Biochemist: The target is the yeast mitochondrial thiosulfate sulfurtransferase RDL2: MFKHSTGILSRTVSARSPTLVLRTFTTKAPKIYTFDQVRNLVEHPNDKKLLVDVREPKEVKDYKMPTTINIPVNSAPGALGLPEKEFHKVFQFAKPPHDKELIFLCAKGVRAKTAEELARSYGYENTGIYPGSITEWLAKGGADVKPKK

The starting design is a 70-residue minibinder: QPSREVRMYRLLFPFQALLLQMNPEKAAEINAAFRELLQSPDDEKVVRVARRFDPAHGEARARRELAKLQ

Predicted structure:
């Protein structure tokens, strides 16, 4: 009777209820990252995790967070579905391996949710989201953060 | 000049974005169709996906875009 109504709410009557997703190709909800956790990843890069900026290239030209790759979700929603060689030809960097945790961010967090869902549909089972994204990052002084030696 | 293969992959990105905008309620279906399409692109598969999610105009639009890859 009660169940979670098809999942969260909201999405409400949404056919994409969490119940379906949890059983088919994702085993966990994405990890939610805070400013301090992202700062730590930028300062101390981790070869098992990758920050993915899903803003459009012209937004990234205004400010690029160090250590990120750019995979624009609005203009390239299918990018992570490309074979590795084709991805490299289009983007000029390597397609992330499927065993890496991809942590998505954008300007305000909304596009990052879409990108995370797309990544899971392409077989990336280990995902995270930084909801504060570039807006919070800059508000908290993130522009001064760089990898440490 | 980029190869036809690279130009095909670049065509498919705006195409997927367009279909998602037209059919937000079918996003899971569209993403699944593109997952298969992007692994092995084929002009007729592109046309079938276009017709499936845009029955009124999709085939004509897809064939027009594919013709530009010649």
């Amino acid at each position: 009777m009660f169940k979670h109504s098809t999942g969260i709410l909201s999405r409400t009557v949404s056919a994409r209820s969490p119940t379906l997703v949890l059983r088919t190709f994702t085993t966990k909800a994405p990890k939610i990252y805070t400013f301090d956790q992202v700062r730590n990843l930028v300062e101390h890069p981790n070869d098992k995790k990758l920050l993915v900026d899903v803003r459009e290239p012209k937004e990234v030209k205004d400010y690029k967070m160090p250590t990120t790759i750019n995979i624009p979700v609005n203009s390239a929603p299918g990018a992570l579905g490309l074979p590795e060689k084709e991805f490299h030809k289009v983007f000029q960097f390597a397609k992330p391996p499927h065993d890496k945790e991809l942590i998505f961010l954008c300007a305000k967090g909304v596009r990052a949710k879409t990108a995370e869902e797309l990544a899971r549909s392409y077989g990336y089972e280990n995902t995270g989201i930084y909801p504060g994204s570039i807006t919070e990052w800059l508000a908290k002084g993130g522009a001064d953060v760089k990898p440490k030696k | 000049q980029p190869s036809r293969e690279v130009r095909m992959y670049r065509l498919l990105f705006p195409f997927q974005a367009l279909l998602l905008q037209m059919n937000p309620e079918k996003a899971a279906e569209i993403n699944a169709a593109f997952r298969e399409l992007l692994q092995s692109p084929d002009d007729e598969k592109v046309v079938r996906v276009a017709r499936r999610f845009d029955p009124a105009h999709g085939e004509a639009r897809a064939r027009r875009e594919l013709a530009k890859l010649q």

Where do they meet?

Structural biologist: At a target loop that includes P77, G78 and L82, with helical residues E86, K89, V90 and F91 in one adjoining patch and L118, S121 and Y122 in another. The binder's first helix lies across the loop and the E86 patch, while its second spans the loop and the Y122 patch. Every residue we discuss numbered above 70 is the target's, and the rest are the binder's. All structures and binding changes here are computed predictions, not laboratory measurements.

Biochemist: What does S40K do? S40 sits in a binder loop, without a lasting target contact.

Structural biologist: It is predicted to diminish binding. The variant cannot be placed reliably on the target, which the contacts don't explain. The starting design remains the parent, the best design so far, on which new edits are made.

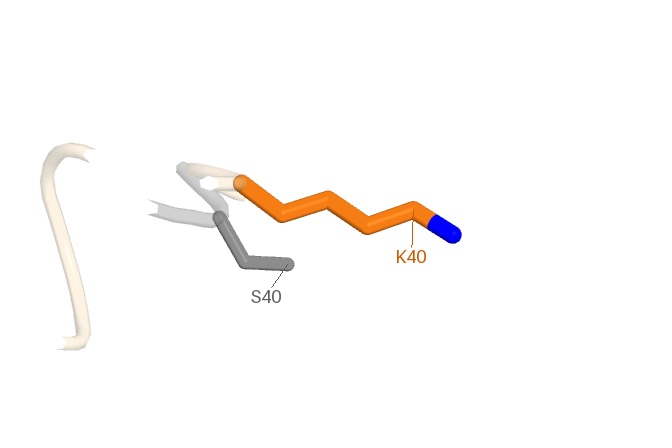
S40K is shown with the old side chain gray and the new one orange; target residues, blue in close-ups, are too distant to appear here. Throughout, dashed lines are the polar contacts of just the one model drawn; the discussion ignores those that don't recur across predictions.

Biochemist: And P14L, in the first helix, where proline only grazes S75?

Structural biologist: That is expected to help, and it becomes the parent. L14 has no persistent target contact, but Y9 gains packing against V90, while L38 loses G81. Replacing a proline may let the helix form more regularly and seat its other side chains better.

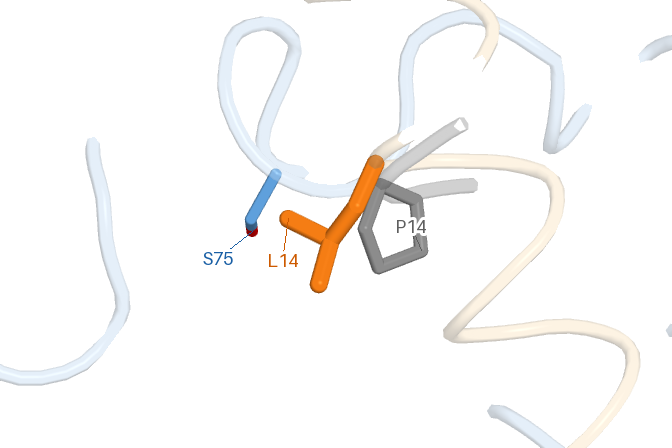
P14L is shown beside target S75.

Biochemist: How about Y9F+N31S+L38K? Y9 rests against L82, E86 and V90. In the second helix, N31 brushes L118, and L38 covers G78 and L82.

Structural biologist: Together they are predicted to diminish binding sharply, leaving no dependable bound arrangement. Lysine would bring a charge onto a largely nonpolar patch, a plausible cost, though the other edits could contribute.

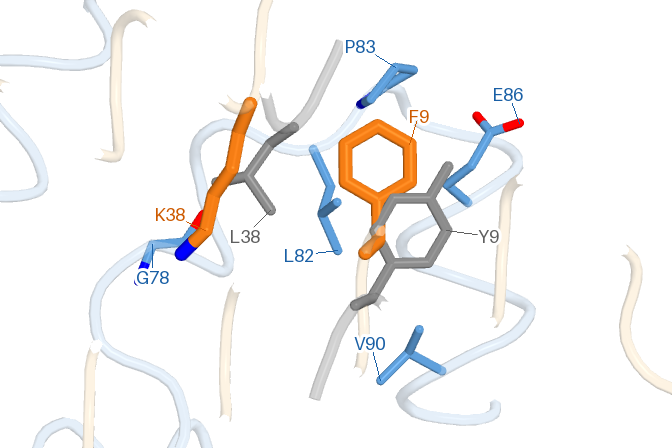
Y9F and L38K are shown with target G78, L82, P83, E86 and V90.

Biochemist: Y9F+R35Y+L38E revisits two of those positions. It also replaces R35, on the second helix, which hydrogen-bonds to the S121 backbone and leans on Y122.

Structural biologist: This set is expected to hurt badly, and the binder's placement becomes uncertain. Burying glutamate near L82 or giving up arginine's hydrogen bond could each be responsible.

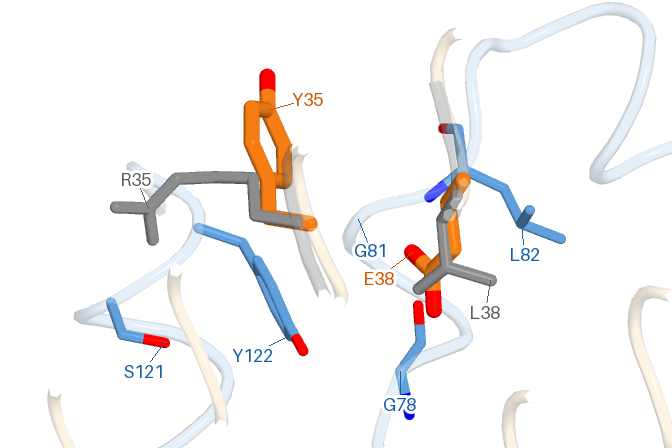
R35Y and L38E are overlaid on the parent's pose near target G78, L82, S121 and Y122.

Biochemist: What about Y9W+A17L+R35Q? Besides changing Y9 and R35, it enlarges A17, which sits against P77 from the first helix.

Structural biologist: It is predicted to diminish binding greatly, with no trustworthy complex to inspect. Tryptophan and leucine may crowd their sites, and glutamine may fall short of S121, but those effects can't be separated.

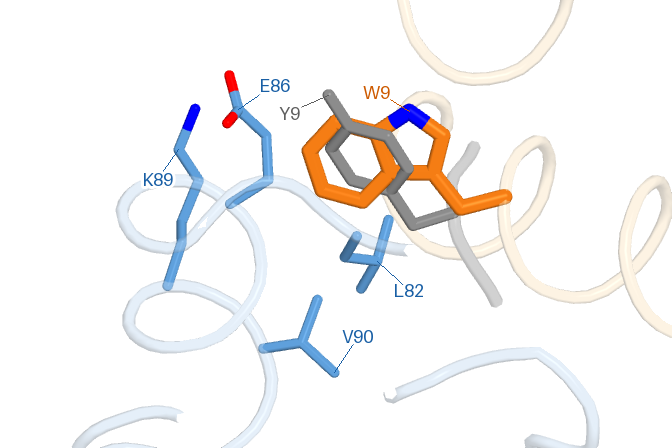
Y9W is shown among target L82, E86, K89 and V90.

Biochemist: Consider R10Q+Q16E+L38M. In the first helix, R10 just reaches V90, while Q16 contacts P77 and hydrogen-bonds to Y122 and the G78 backbone.

Structural biologist: The combination is expected to hurt severely, and no clear docking emerges. I suspect Q16E, because glutamate adds a charge and lacks the amide's ability to donate hydrogen bonds, but that is an inference.

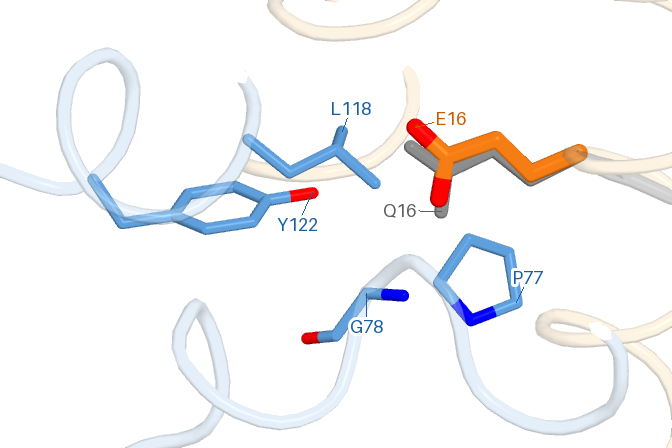
Q16E is overlaid on the parent's pose with target P77, G78, L118 and Y122.

Biochemist: And R10Q alone, changing only that glancing contact with V90?

Structural biologist: Predicted binding is essentially unchanged, so the parent stays. Q10 makes no consistent contact. Arginine seems dispensable here, which points toward Q16E, L38M or their combination in the previous variant.

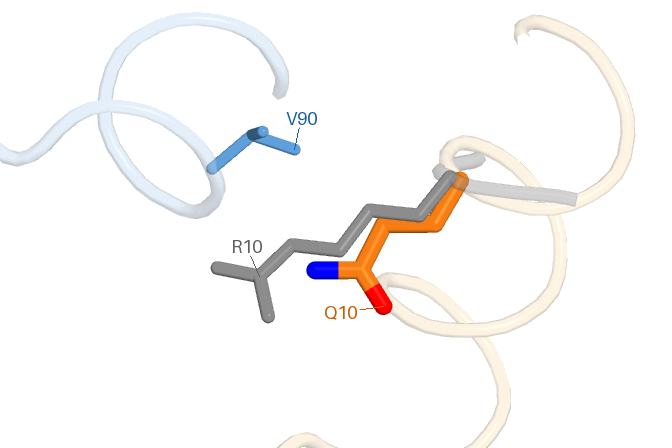
R10Q is shown near target V90.

Biochemist: What happens with E5Y+V6L+L38M? Early in the first helix, E5 forms a salt bridge with K89 but lies near the like-charged E86, and V6 touches K89. L38 lies on G78 and L82.

Structural biologist: These edits are expected to hurt. Y5 contacts E86 and hydrogen-bonds to it, and L6 meets V90, but M38 keeps only G78. Elsewhere Y9 loses V90, F13 loses F91 and Q39 loses P83. The new contacts apparently don't repay the lost packing and salt bridge.

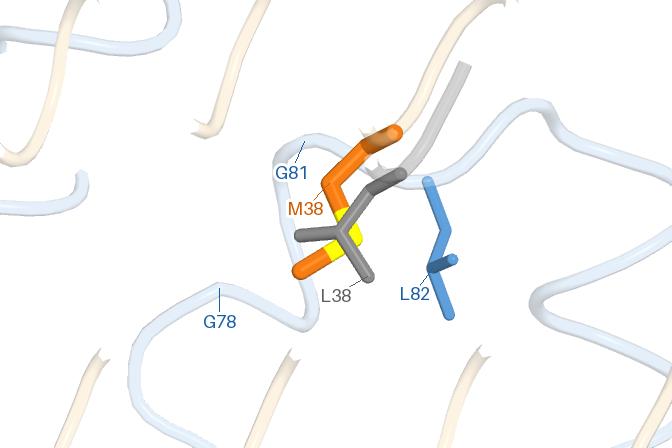
L38M is shown with target G78, G81 and L82.

Biochemist: E5K+A17H+L38M reverses the charge facing K89, puts histidine where alanine meets P77, and again replaces the leucine on G78 and L82. How does it fare?

Structural biologist: It is predicted to diminish binding steeply. No reliable pose remains, so repulsion from K89, crowding at P77 and a poorer fit at position 38 are only possibilities.

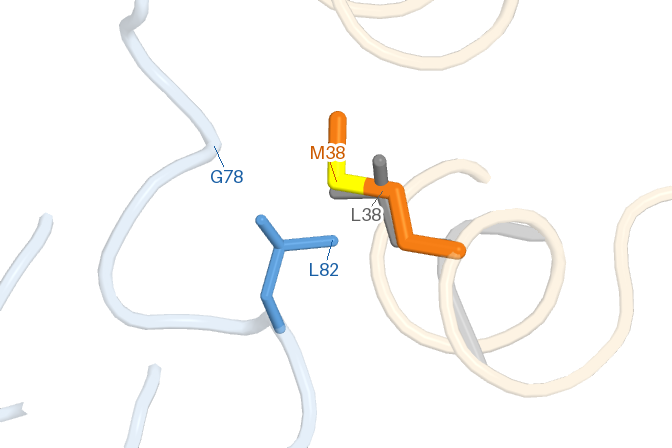
L38M is overlaid on the parent's pose beside target G78 and L82.

Biochemist: What of F13I+A17S+N31L? F13, midway along the first helix, nestles among A76, G78, A79, L82 and F91. A17 touches P77, and N31 skims L118.

Structural biologist: That trio is expected to hurt a great deal, and the binder finds no convincing position. Isoleucine branches close to the backbone and may fit poorly where the flat ring lay, though no edit is isolated.

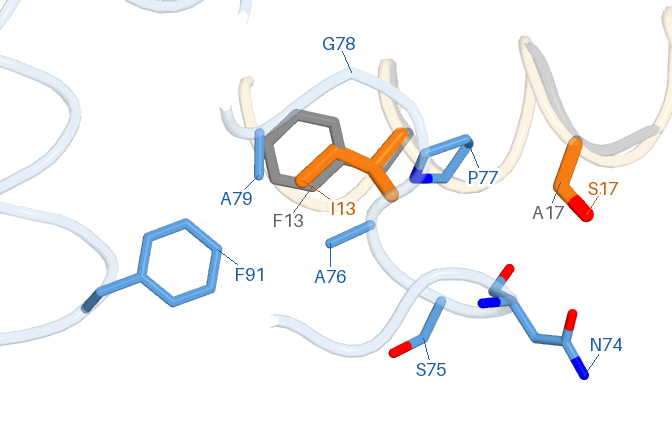
F13I and A17S are overlaid on the parent's pose near target N74 through A79 and F91.

Biochemist: And Q16W by itself, replacing the glutamine that meets P77, G78 and Y122?

Structural biologist: This single edit is predicted to diminish binding drastically, leaving the complex ill-defined. Tryptophan is probably too bulky here and unable to reproduce glutamine's hydrogen bonds, which link the target loop to Y122.

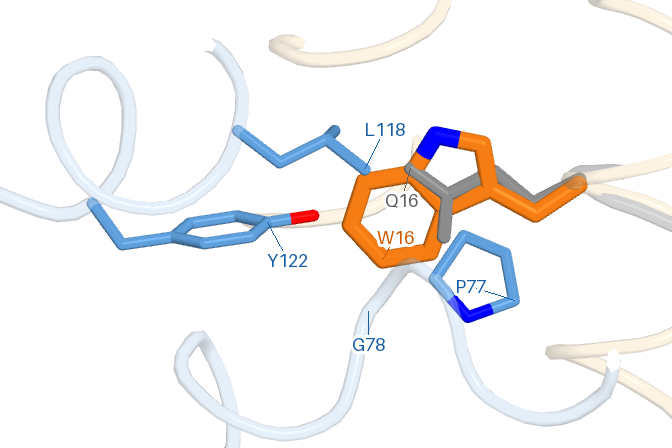
Q16W is overlaid on the parent's pose among target P77, G78, L118 and Y122.

Biochemist: F15L+M22Q+N23Q changes two first-helix residues and one in the following loop. None is in regular contact with the target.

Structural biologist: The set is predicted to boost binding, and all three edits pass into the parent. The new residues also stay off the target, so contacts don't explain the gain. They might suit the binder's own fold better.

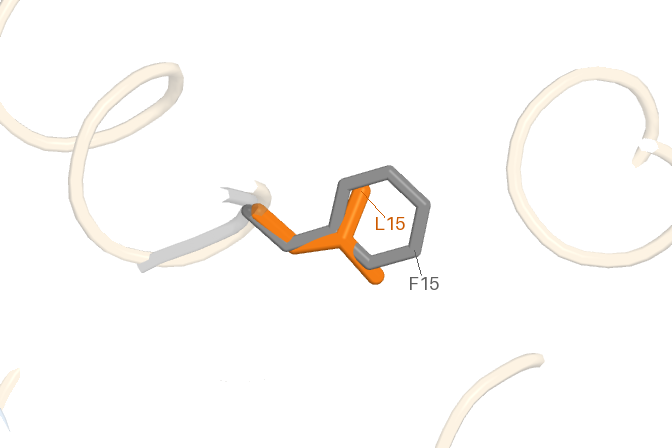
F15L is shown with no target residue close enough to draw.

Biochemist: How does F13V+Q16L+N31F compare? It replaces the ring lying between the target loop and F91, the glutamine bonded to G78 and Y122, and the asparagine now resting on L118.

Structural biologist: It is expected to hurt heavily, with no credible placement. Valine would fill less space than phenylalanine, leucine's side chain cannot hydrogen-bond, and a ring at 31 may be too large. Any of these could matter.

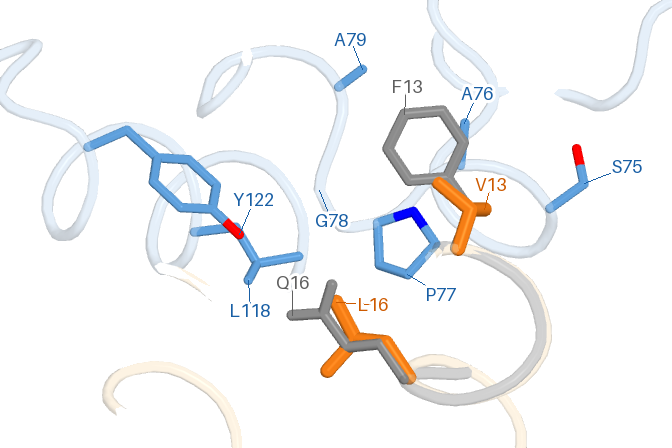
F13V and Q16L are overlaid on the parent's pose with target S75 through A79, L118 and Y122.

Biochemist: What about A17S+L18I+E36P? A17 contacts P77, while its neighbor L18 and the second helix's E36 have no stable target partners.

Structural biologist: This is predicted to boost binding greatly, making it the new parent. S17 still touches P77, and I18 and P36 remain out of contact. However, N31 gains a backbone hydrogen bond with Y122, and L38 adds packing against G81 and Y122. The second helix may settle more closely onto the target, perhaps reshaped by the proline, but no single edit can take the credit.

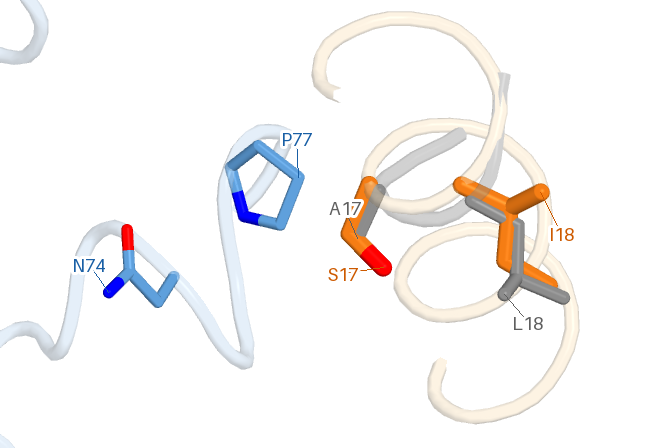
A17S and L18I are shown with target N74 and P77.

Biochemist: Take F13S+R35I+L38R. F13 now spans A76 through A79, L82 and F91. R35 holds S121 and Y122, and L38 meets G78, G81, L82 and Y122.

Structural biologist: Those edits are expected to hurt severely, and no well-defined complex results. Swapping two central hydrophobic groups for a small polar one and a charged one probably disrupts the core of the interface. Isoleucine also cannot supply arginine's hydrogen bond.

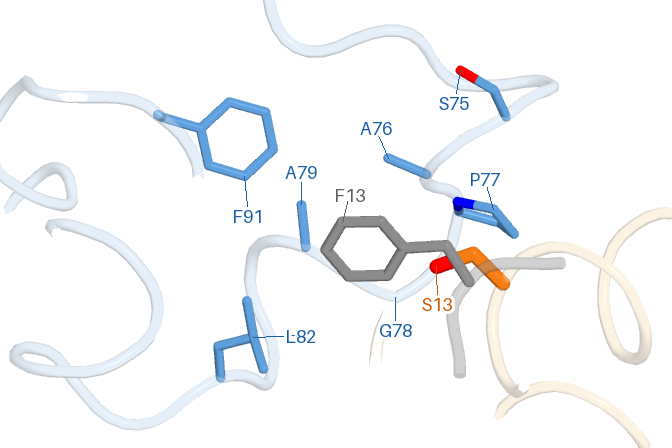
F13S is shown with target S75 through A79, L82 and F91.

Biochemist: And N31S alone? In this parent, N31 lies against L118 and has that backbone hydrogen bond with Y122.

Structural biologist: It is predicted to diminish binding sharply. S31 hydrogen-bonds to S121 and Y122, but the L118 contact disappears, Q16 loses its bond to G78, and V6 loses its packing on V90. The shorter side chain may shift the binder as it reaches its partners, so that new local bonds cost contacts farther away.

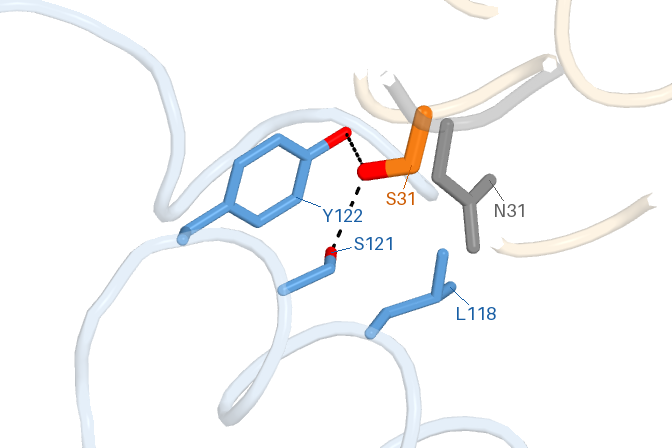
N31S is shown beside target L118, S121 and Y122.

Biochemist: What does E5P+F13L+L38I do? E5 still pairs with K89 near E86, while F13 and L38 cover the target loop and reach F91 and Y122, respectively.

Structural biologist: Expected binding stays about level, and the parent is kept. P5 rests on E86, L13 retains A76, G78 and L82, and I38 retains G78 and G81. V6 gains E86, Y9 gains P83, and S17 hydrogen-bonds to the N74 backbone. Meanwhile, V6 and Y9 lose V90, and Q16 loses its bond to Y122. Keeping 13 and 38 hydrophobic may permit a slightly different fit in which gains offset losses.

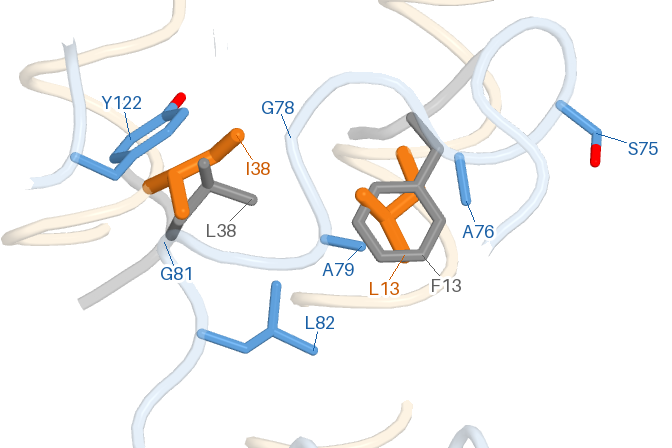
F13L and L38I are shown with target residues including A76, G78, G81, L82 and Y122.

Biochemist: Which design comes out best overall?

Structural biologist: The one carrying P14L+F15L+A17S+L18I+M22Q+N23Q+E36P: QPSREVRMYRLLFLLQSILLQQQPEKAAEINAAFRPLLQSPDDEKVVRVARRFDPAHGEARARRELAKLQ

It is predicted to bind far better than the starting design, with a confidently modelled interface. Of its edited residues, only S17 steadily touches the target.

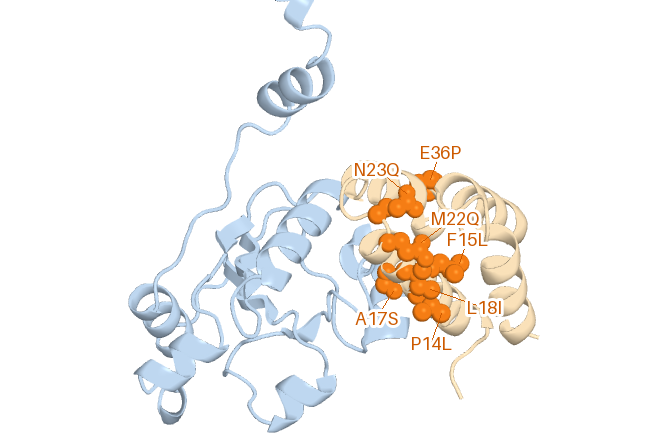
The final complex is shown with the target pale blue, the binder pale orange and side chains that differ from the start as orange spheres.

Biochemist: So what does this target want from a binder?

Structural biologist: The predictions favor hydrophobic side chains at 13 and 38, covering the target loop around G78 and L82. Phenylalanine and leucine serve well, although leucine at 13 and isoleucine at 38 are tolerated together alongside E5P. Around that core, they favor glutamine at 16 to bridge G78 and Y122, and asparagine at 31 against L118 and Y122, both supported by single edits.

The case for tyrosine at 9, a small residue at 17 and arginine at 35 is less direct, resting on contacts and combined edits. V6, L20 and Q39 complete the modelled interface, while R10 and the E5 salt bridge appear replaceable.

The predictions disfavor tryptophan at 16 and serine at 31. They also disfavor combinations containing a charge or methionine at 38, small or beta-branched residues at 13, or bulk at 17. Every predicted gain comes from a variant edited mostly or wholly outside the main contacts, which suggests preserving the contacting side chains while adjusting the helices that present them.